Mutating a minibinder against a bacterial DUF4384 domain-containing protein

The target is a bacterial DUF4384 domain-containing protein, with this sequence: MLLGVTLGTLISAAIVWLRPLPTGIAEVEIIELHNDRAAGQSWVLELEADRTGYPFLIHLDKAGRASLLFPEGEIMAIGPGERRRLPDASGQRGWRNAGGEIWVTLSSTPYLALDRLFAMTERAADDATTEAAARRAARKVLRRQLGPGVTVRLPDGD

The starting binder has this sequence: GLIAQIQQTQAQITDGIVTNLQIFIAASIDEGASKIKKAIKAGKKSAKYLGKLIKKITKDFFKDLKKFIKKIFNDPAFQDKFKKLKKLLKKAS

Predicted starting complex, target first:
Amino acid sequence: MLLGVTLGTLISAAIVWLRPLPTGIAEVEIIELHNDRAAGQSWVLELEADRTGYPFLIHLDKAGRASLLFPEGEIMAIGPGERRRLPDASGQRGWRNAGGEIWVTLSSTPYLALDRLFAMTERAADDATTEAAARRAARKVLRRQLGPGVTVRLPDGD
Amino acid sequence: GLIAQIQQTQAQITDGIVTNLQIFIAASIDEGASKIKKAIKAGKKSAKYLGKLIKKITKDFFKDLKKFIKKIFNDPAFQDKFKKLKKLLKKAS
Repeated sequence: MLLGVTLGTLISAAIVWLRPLPTGIAEVEIIELHNDRAAGQSWVLELEADRTGYPFLIHLDKAGRASLLFPEGEIMAIGPGERRRLPDASGQRGWRNAGGEIWVTLSSTPYLALDRLFAMTERAADDATTEAAARRAARKVLRRQLGPGVTVRLPDGD
Repeated sequence: GLIAQIQQTQAQITDGIVTNLQIFIAASIDEGASKIKKAIKAGKKSAKYLGKLIKKITKDFFKDLKKFIKKIFNDPAFQDKFKKLKKLLKKAS
């Protein structure tokens, strides 16, 4: 029976509703990788959390389309004061620079219904007439559904 | 302490359920509105047609909601949190 979970749900929902949560991300930095043998530019992201959570990195391209950049498999937990360098997968030195921006959020849960969220952001971006308006519309959806995040602009790749 | 760990775990479960239900509901409303807007743009404005469309959208929503709730409760990450809460409550008793 779910009575205890139901009561805890109501109390927790009231607390969340009454107090906007901070991002939980203290610092985010994009570090470009210079590679004399590889085509194109690569980058890594360093982040520092000020609370426990699960980082999600969402890429917004120039047209405002959202896609999941991290996690790609295993969920990563981070604690307060911890710094992480991503990607952390063996054999991957960084992500290729495709322009646009990275939306960084620290979720209190390891699961997010991203397929539905991204469909909603795509519809919002598709209604816009310019790329800048499309990106603004996409960011508005992400902010509304996930709360404030930290946006990091990628260097102009081309 | 133990009480704080129980409260933290309960809050994580609650936040996860609430956040994902909010995304699901918002996305479902947005999708339904898009279907209605598309029908009106195509000239299908009769109360009979729009009523049938709204009825179909509502039926599909509850069907999808059942599947979505099942997916949440069967997700390994939520299962791990439920197990952790259960252990903490047993330890407190």

All structures and outcomes here are computed predictions of the binding interface, not measurements.

1. The first step mutates the binder's aspartate 15 to histidine and asparagine 20 to leucine. Against the parent, here the starting design, predicted binding is judged far worse. In the parent's first helix, Asp15 hydrogen-bonds to target Ser108, while Asn20 bonds to the backbone of target Tyr111 and Ala113. A leucine side chain cannot make such bonds, which may matter, but the variant has no reliable docked position to inspect.

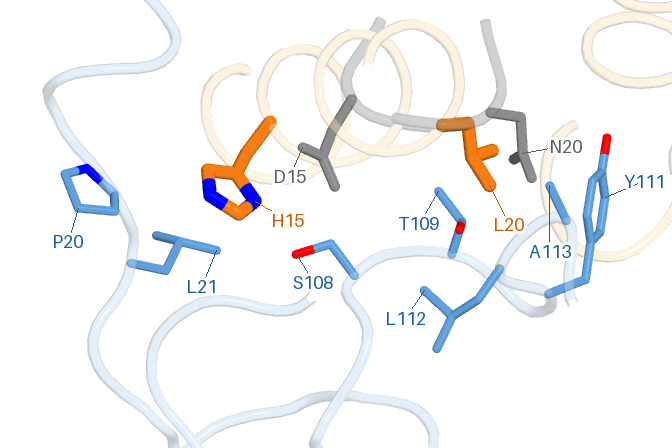
Aspartate 15 to histidine and asparagine 20 to leucine near target Ser108, Tyr111 and Ala113, with old side chains gray, new ones orange and target residues blue. Each close-up shows one of several predicted models, with close polar atoms joined by dashes; only those that persist from model to model count as bonds in the text.

2. Changing aspartate 15 to glutamine and alanine 27 to leucine seems to diminish predicted affinity sharply. Glutamine removes the charge beside target Ser108, and leucine adds bulk where Ala27, further along the first helix, rests against target Arg116 and Met120. Either could be responsible, and no convincing complex forms.

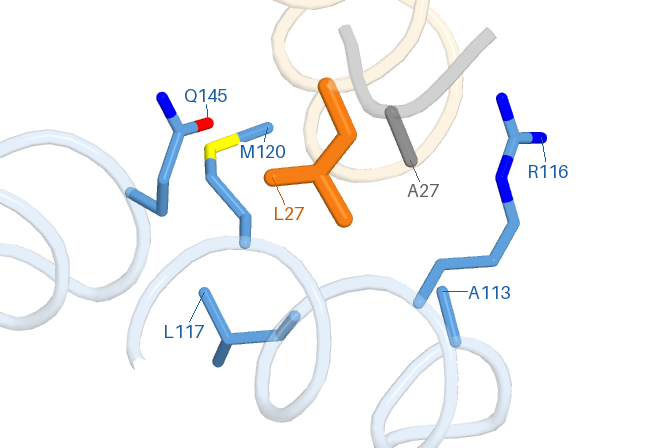
Alanine 27 to leucine, with target Arg116, Leu117 and Met120.

3. As a result of alanine 11 to glutamine, asparagine 20 to isoleucine and phenylalanine 68 to tyrosine, modelled affinity falls steeply. Ala11 has no lasting target contact, while Phe68, in the second helix, lies against target Ala113. The variant's placement is uncertain, but it again lacks the Asn20 amide that bonds to the target backbone.

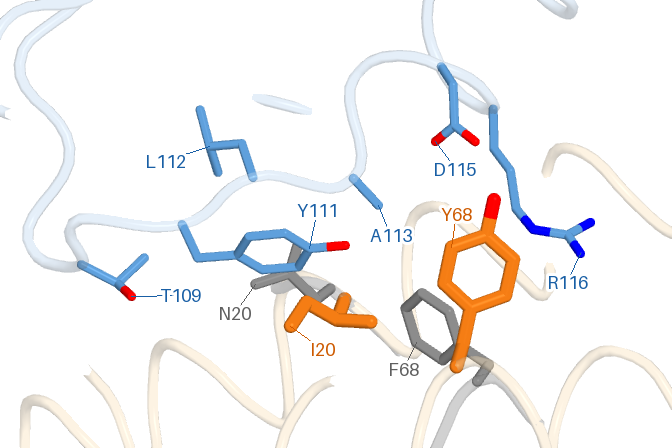
Asparagine 20 to isoleucine and phenylalanine 68 to tyrosine, overlaid on the parent's pose near target Tyr111, Leu112 and Ala113.

4. For aspartate 15 to valine, isoleucine 23 to glutamine and alanine 27 to asparagine, the predicted result is a large loss. Valine cannot keep the bond to target Ser108, and the other mutations put polar amides against a largely greasy patch around target Ala113, Leu117 and Met120. These are plausible costs, though without a dependable complex they remain inferences.

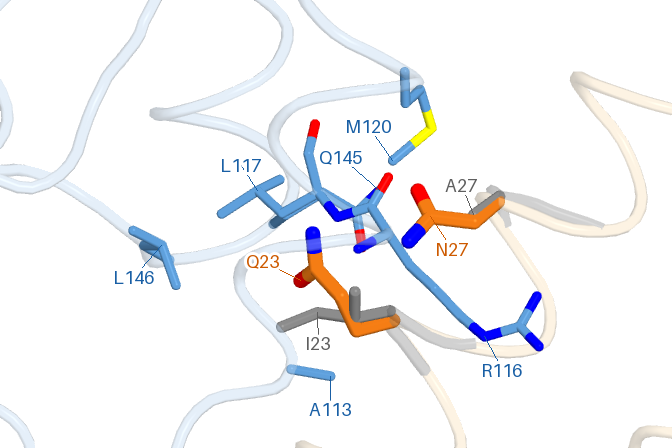
Isoleucine 23 to glutamine and alanine 27 to asparagine, overlaid on the parent's pose beside target Ala113, Leu117 and Met120.

5. Mutating phenylalanine 24 to leucine and glutamate 31 to arginine is expected to make the design bind much worse. The parent's Phe24 lies against target Arg116, and Glu31 just reaches target Arg123. The variant finds no clear binding position. Losing an aromatic face beside one arginine and bringing positive charge toward another could both hurt.

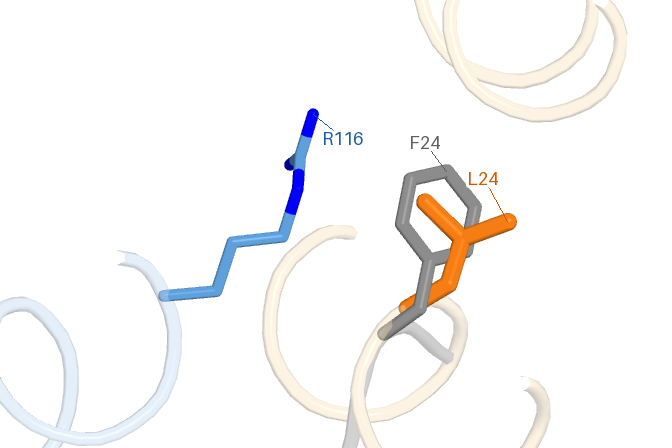
Phenylalanine 24 to leucine, overlaid on the parent's pose next to target Arg116.

6. The mutant combining glutamate 31 to isoleucine, phenylalanine 68 to isoleucine and aspartate 75 to glutamate is classed as strongly affinity-reducing in the prediction. It gives up the acid near target Arg123 and the ring against target Ala113, and lengthens a loop residue that grazes target Tyr111. It cannot be placed reliably, so the cause is unresolved and the starting design remains the parent.

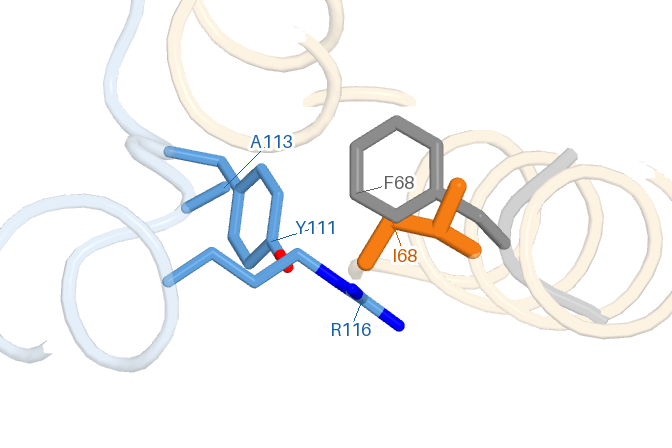
Phenylalanine 68 to isoleucine, overlaid on the parent's pose near target Tyr111, Ala113 and Arg116.

7. With threonine 19 to arginine and phenylalanine 73 to leucine, predicted binding is judged better than the parent's. Thr19 only skims target Leu112 and Gln145, whereas the long arginine lies against target Val16 and Leu21 and hydrogen-bonds to the Val16 backbone. The binder shifts, bringing its Val18 onto target Val16 and Trp17 and letting its Gln22 bond to the Trp17 backbone. Position 73 has no lasting target contact in either form, so arginine is the likelier contributor, though it is not tested alone. Both mutations are carried forward.

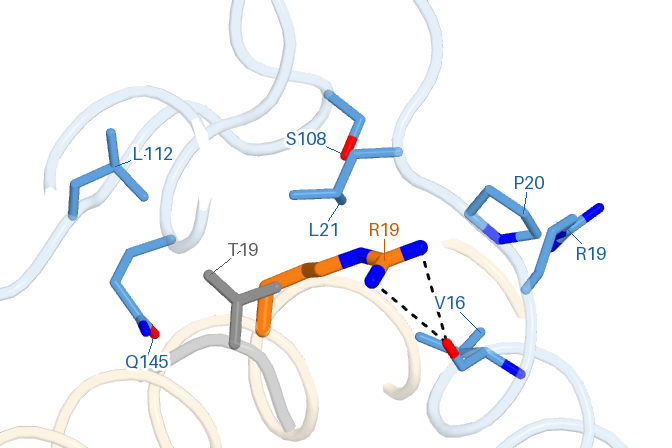
Threonine 19 to arginine, with target Val16, Leu21, Leu112 and Gln145.

8. Valine 18 to glycine, together with phenylalanine 78 to tryptophan, appears to diminish modelled affinity. Glycine gives up valine's contacts with target Ala13, Val16 and Trp17, and is also a poor helix former. In the third helix, Trp78 meets target Thr109 where phenylalanine met Tyr111. The binder moves, and its Arg19, Asn20 and Gln22 lose bonds to the target backbone, which new contacts elsewhere apparently do not repay.

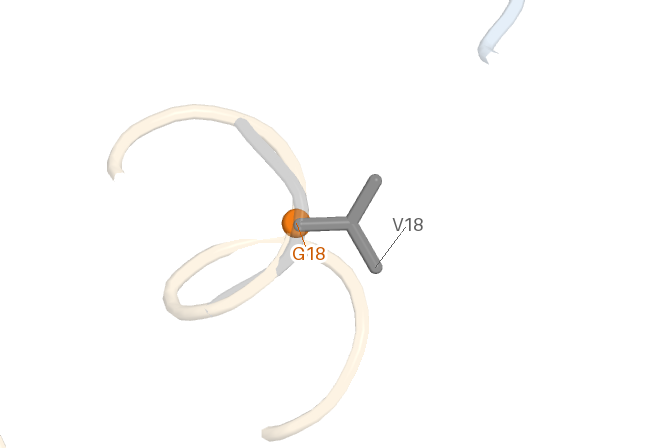
Valine 18 to glycine, with the parent laid onto the new pose and no target residue close enough to be drawn.

9. After glutamine 22 to arginine and phenylalanine 68 to valine, predicted affinity decreases. Arg22 keeps glutamine's interactions with target Trp17 and adds a bond to the target's Val16 backbone, while the binder's Arg19 loses its own bond there. The short Val68 no longer reaches target Ala113, and binder Ile25 leaves Trp17. Lost nonpolar contact may outweigh the gains.

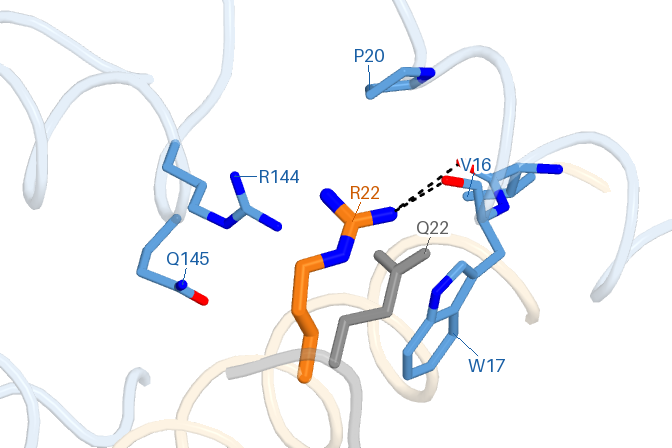
Glutamine 22 to arginine, with target Val16 and Trp17.

10. The computed call for the binder's glycine 16 to glutamate and leucine 21 to alanine is a loss. Glutamate makes fuller contact with target Thr109, but alanine hardly reaches target Trp17, which leucine covered. Binder Asp75 and Phe78 also come away from target Tyr111. Reduced cover of both aromatic rings is a reasonable explanation.

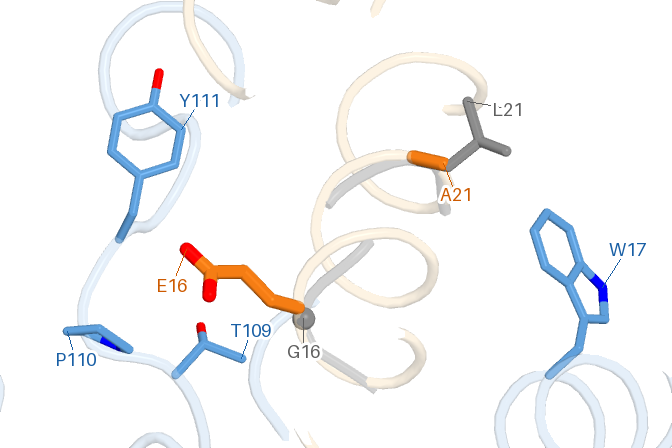
Glycine 16 to glutamate and leucine 21 to alanine, with target Trp17, Thr109 and Tyr111.

11. Asparagine 20 to tyrosine plus alanine 27 to methionine is predicted to make the design bind far worse. A large ring replaces the amide bonded to the backbone of target Tyr111 and Ala113, and a long chain replaces the methyl against target Arg116. No trustworthy complex emerges. As in steps 1 and 3, Asn20 is implicated, but never on its own.

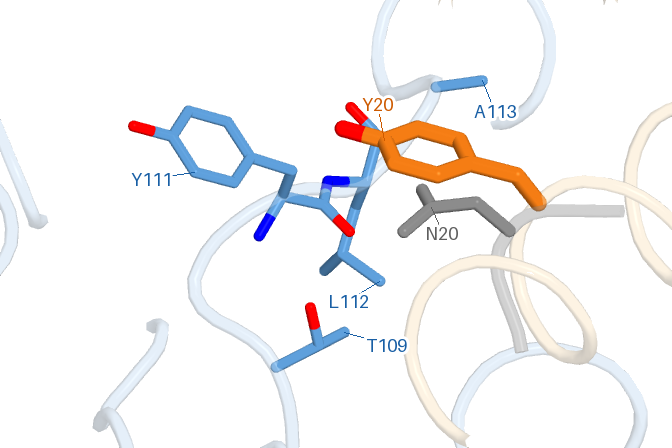
Asparagine 20 to tyrosine, with target Tyr111, Leu112 and Ala113.

12. The serine 28 to glycine and lysine 71 to tyrosine mutant is classed as affinity-reducing in the model. Tyr71, in the second helix, sits more fully against target Tyr111 than lysine did, while Gly28 loses a faint contact with target Arg116. Binder Arg19 trades its bond to target Val16 for bonds to Thr105, Leu106 and Leu146, and binder Ile25 leaves target Trp17. That rearrangement, or glycine loosening the first helix, may account for the loss.

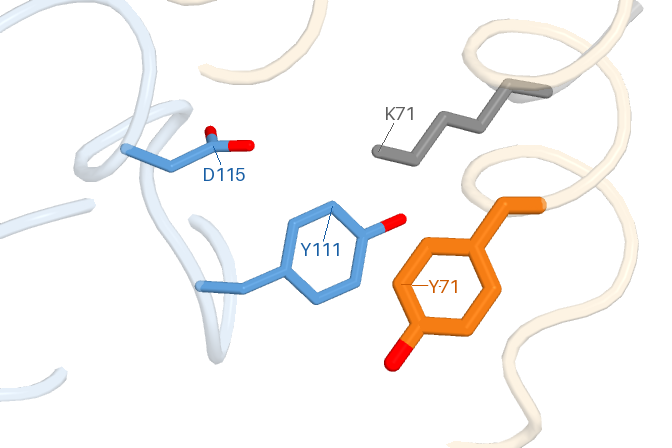
Lysine 71 to tyrosine, with target Tyr111 and Asp115.

13. With the binder's glutamine 10 to histidine, arginine 19 to lysine and phenylalanine 24 to leucine, predicted binding is judged far worse. His10 loses glutamine's hydrogen bond to target Thr9, and Lys19 turns from target Val16 and Leu21 to Leu146. Leu24 still meets target Arg116 and adds Ala113. The binder shifts, and its Val18, Gln22 and Ile25 all lose interactions with target Trp17. Keeping a positive charge at position 19 is not enough in this combination.

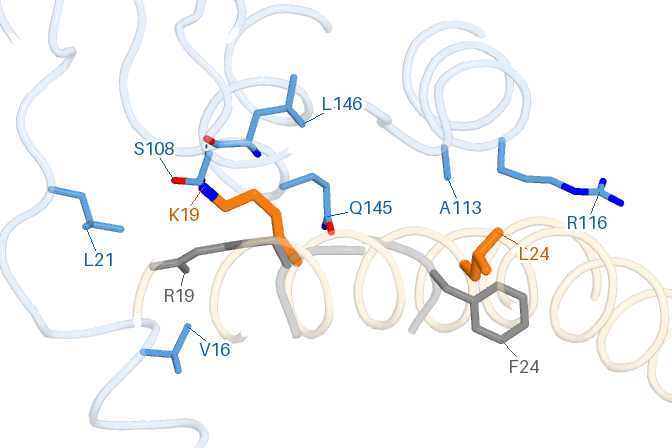
Arginine 19 to lysine and phenylalanine 24 to leucine, with target Val16, Leu21, Arg116 and Leu146.

14. Changing aspartate 75 to histidine and phenylalanine 78 to tyrosine seems to enhance predicted affinity. Both positions stay against target Tyr111, and Tyr78 now hydrogen-bonds to target Thr109 and the Tyr111 backbone. Binder Asp15 also gains a salt bridge to the target's Arg19. Tyrosine probably suits this loop because it adds a hydroxyl without giving up the ring contact, which tryptophan lost in step 8, though His75 may contribute too. Both mutations join the parent.

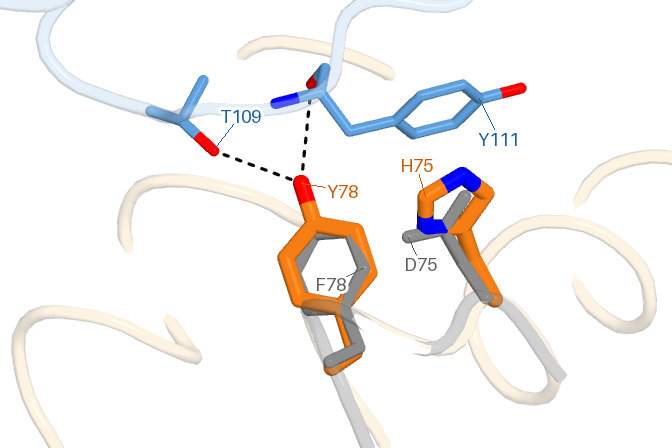
Aspartate 75 to histidine and phenylalanine 78 to tyrosine, with target Thr109 and Tyr111.

15. As a result of glutamine 22 to glutamate and serine 93 to phenylalanine, computed affinity decreases. Position 93, at the binder's C terminus, makes no lasting target contact either way. Glutamate lacks the amide hydrogens glutamine can donate, which likely explains the lost bond to the backbone of target Trp17. It only brushes target Val16 and Gln145, and binder Val18 and Ile25 leave Trp17 as well.

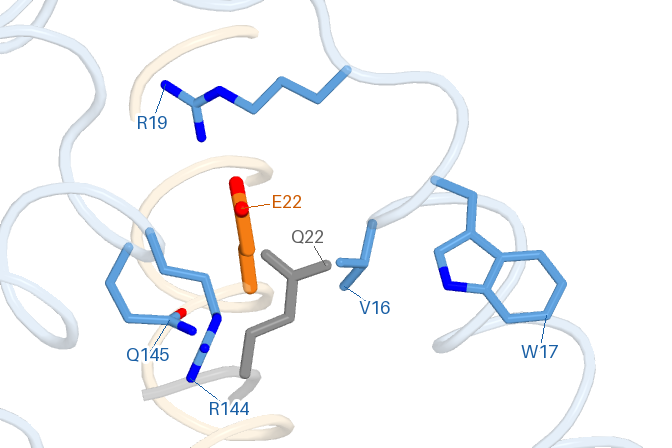
Glutamine 22 to glutamate, with target Val16, Trp17 and Gln145.

16. For alanine 27 to valine, tyrosine 49 to aspartate and alanine 77 to tryptophan, the predicted call is a gain. Val27 keeps alanine's contacts with target Arg116 and Met120 and adds Leu117. In the third helix, where Ala77 scarcely met the target, tryptophan spreads over target Tyr54, Ile75, Thr109 and Pro110 and hydrogen-bonds to Tyr54. Position 49 stays out of steady contact, and binder Asn20 moves its backbone bonds to target Pro110 and Leu112. The added contact surface probably helps, though no mutation is isolated. All three are kept.

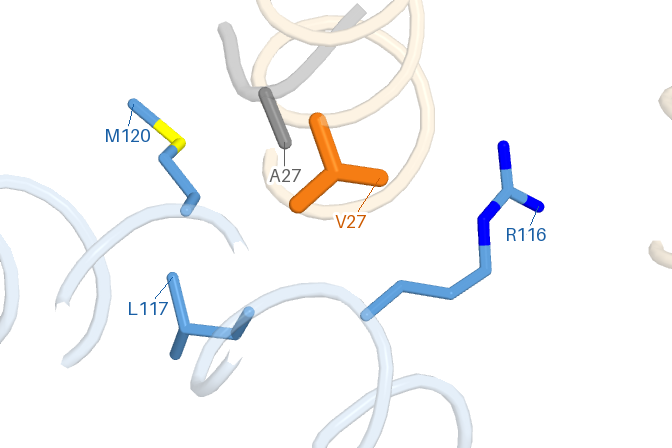
Alanine 27 to valine, with target Arg116, Leu117 and Met120.

The best design combines the mutations of steps 7, 14 and 16, and is predicted to bind far better than the start, with a confidently modelled interface: GLIAQIQQTQAQITDGIVRNLQIFIAVSIDEGASKIKKAIKAGKKSAKDLGKLIKKITKDFFKDLKKFIKKILNHPWYQDKFKKLKKLLKKAS

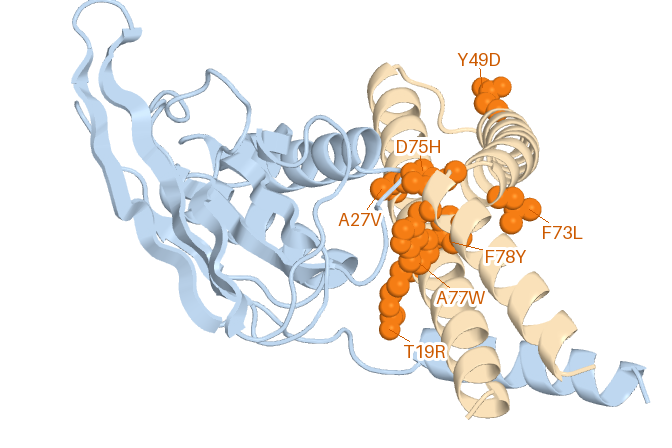
The whole final complex, with the target pale blue, the binder pale orange and side chains that differ from the start as orange spheres.

The predictions favor a first helix that covers target Val16 and Trp17 with nonpolar side chains, as Val18 and Ile25 do, supported by a neutral Gln22. They favor Arg19 reaching target Leu21, although it ends up near the like charge of the target's own Arg19. Along the target loop from Ser108 to Ala113, they favor hydrogen-bonding groups at binder Asp15, Asn20 and Tyr78, with rings at Phe68 and His75 and a broad Trp77 reaching target Tyr54. The target helix carrying Arg116, Met120 and Arg123 is matched by Phe24, a compact Val27 and the acids Asp30 and Glu31.

The predictions disfavor replacing binder Asp15, Asn20, Phe24, Glu31 or Phe68, putting longer or polar side chains at 27, introducing glycine into the first helix, and uncovering target Trp17. Since every step changes several residues, each of these preferences is inferred from combinations.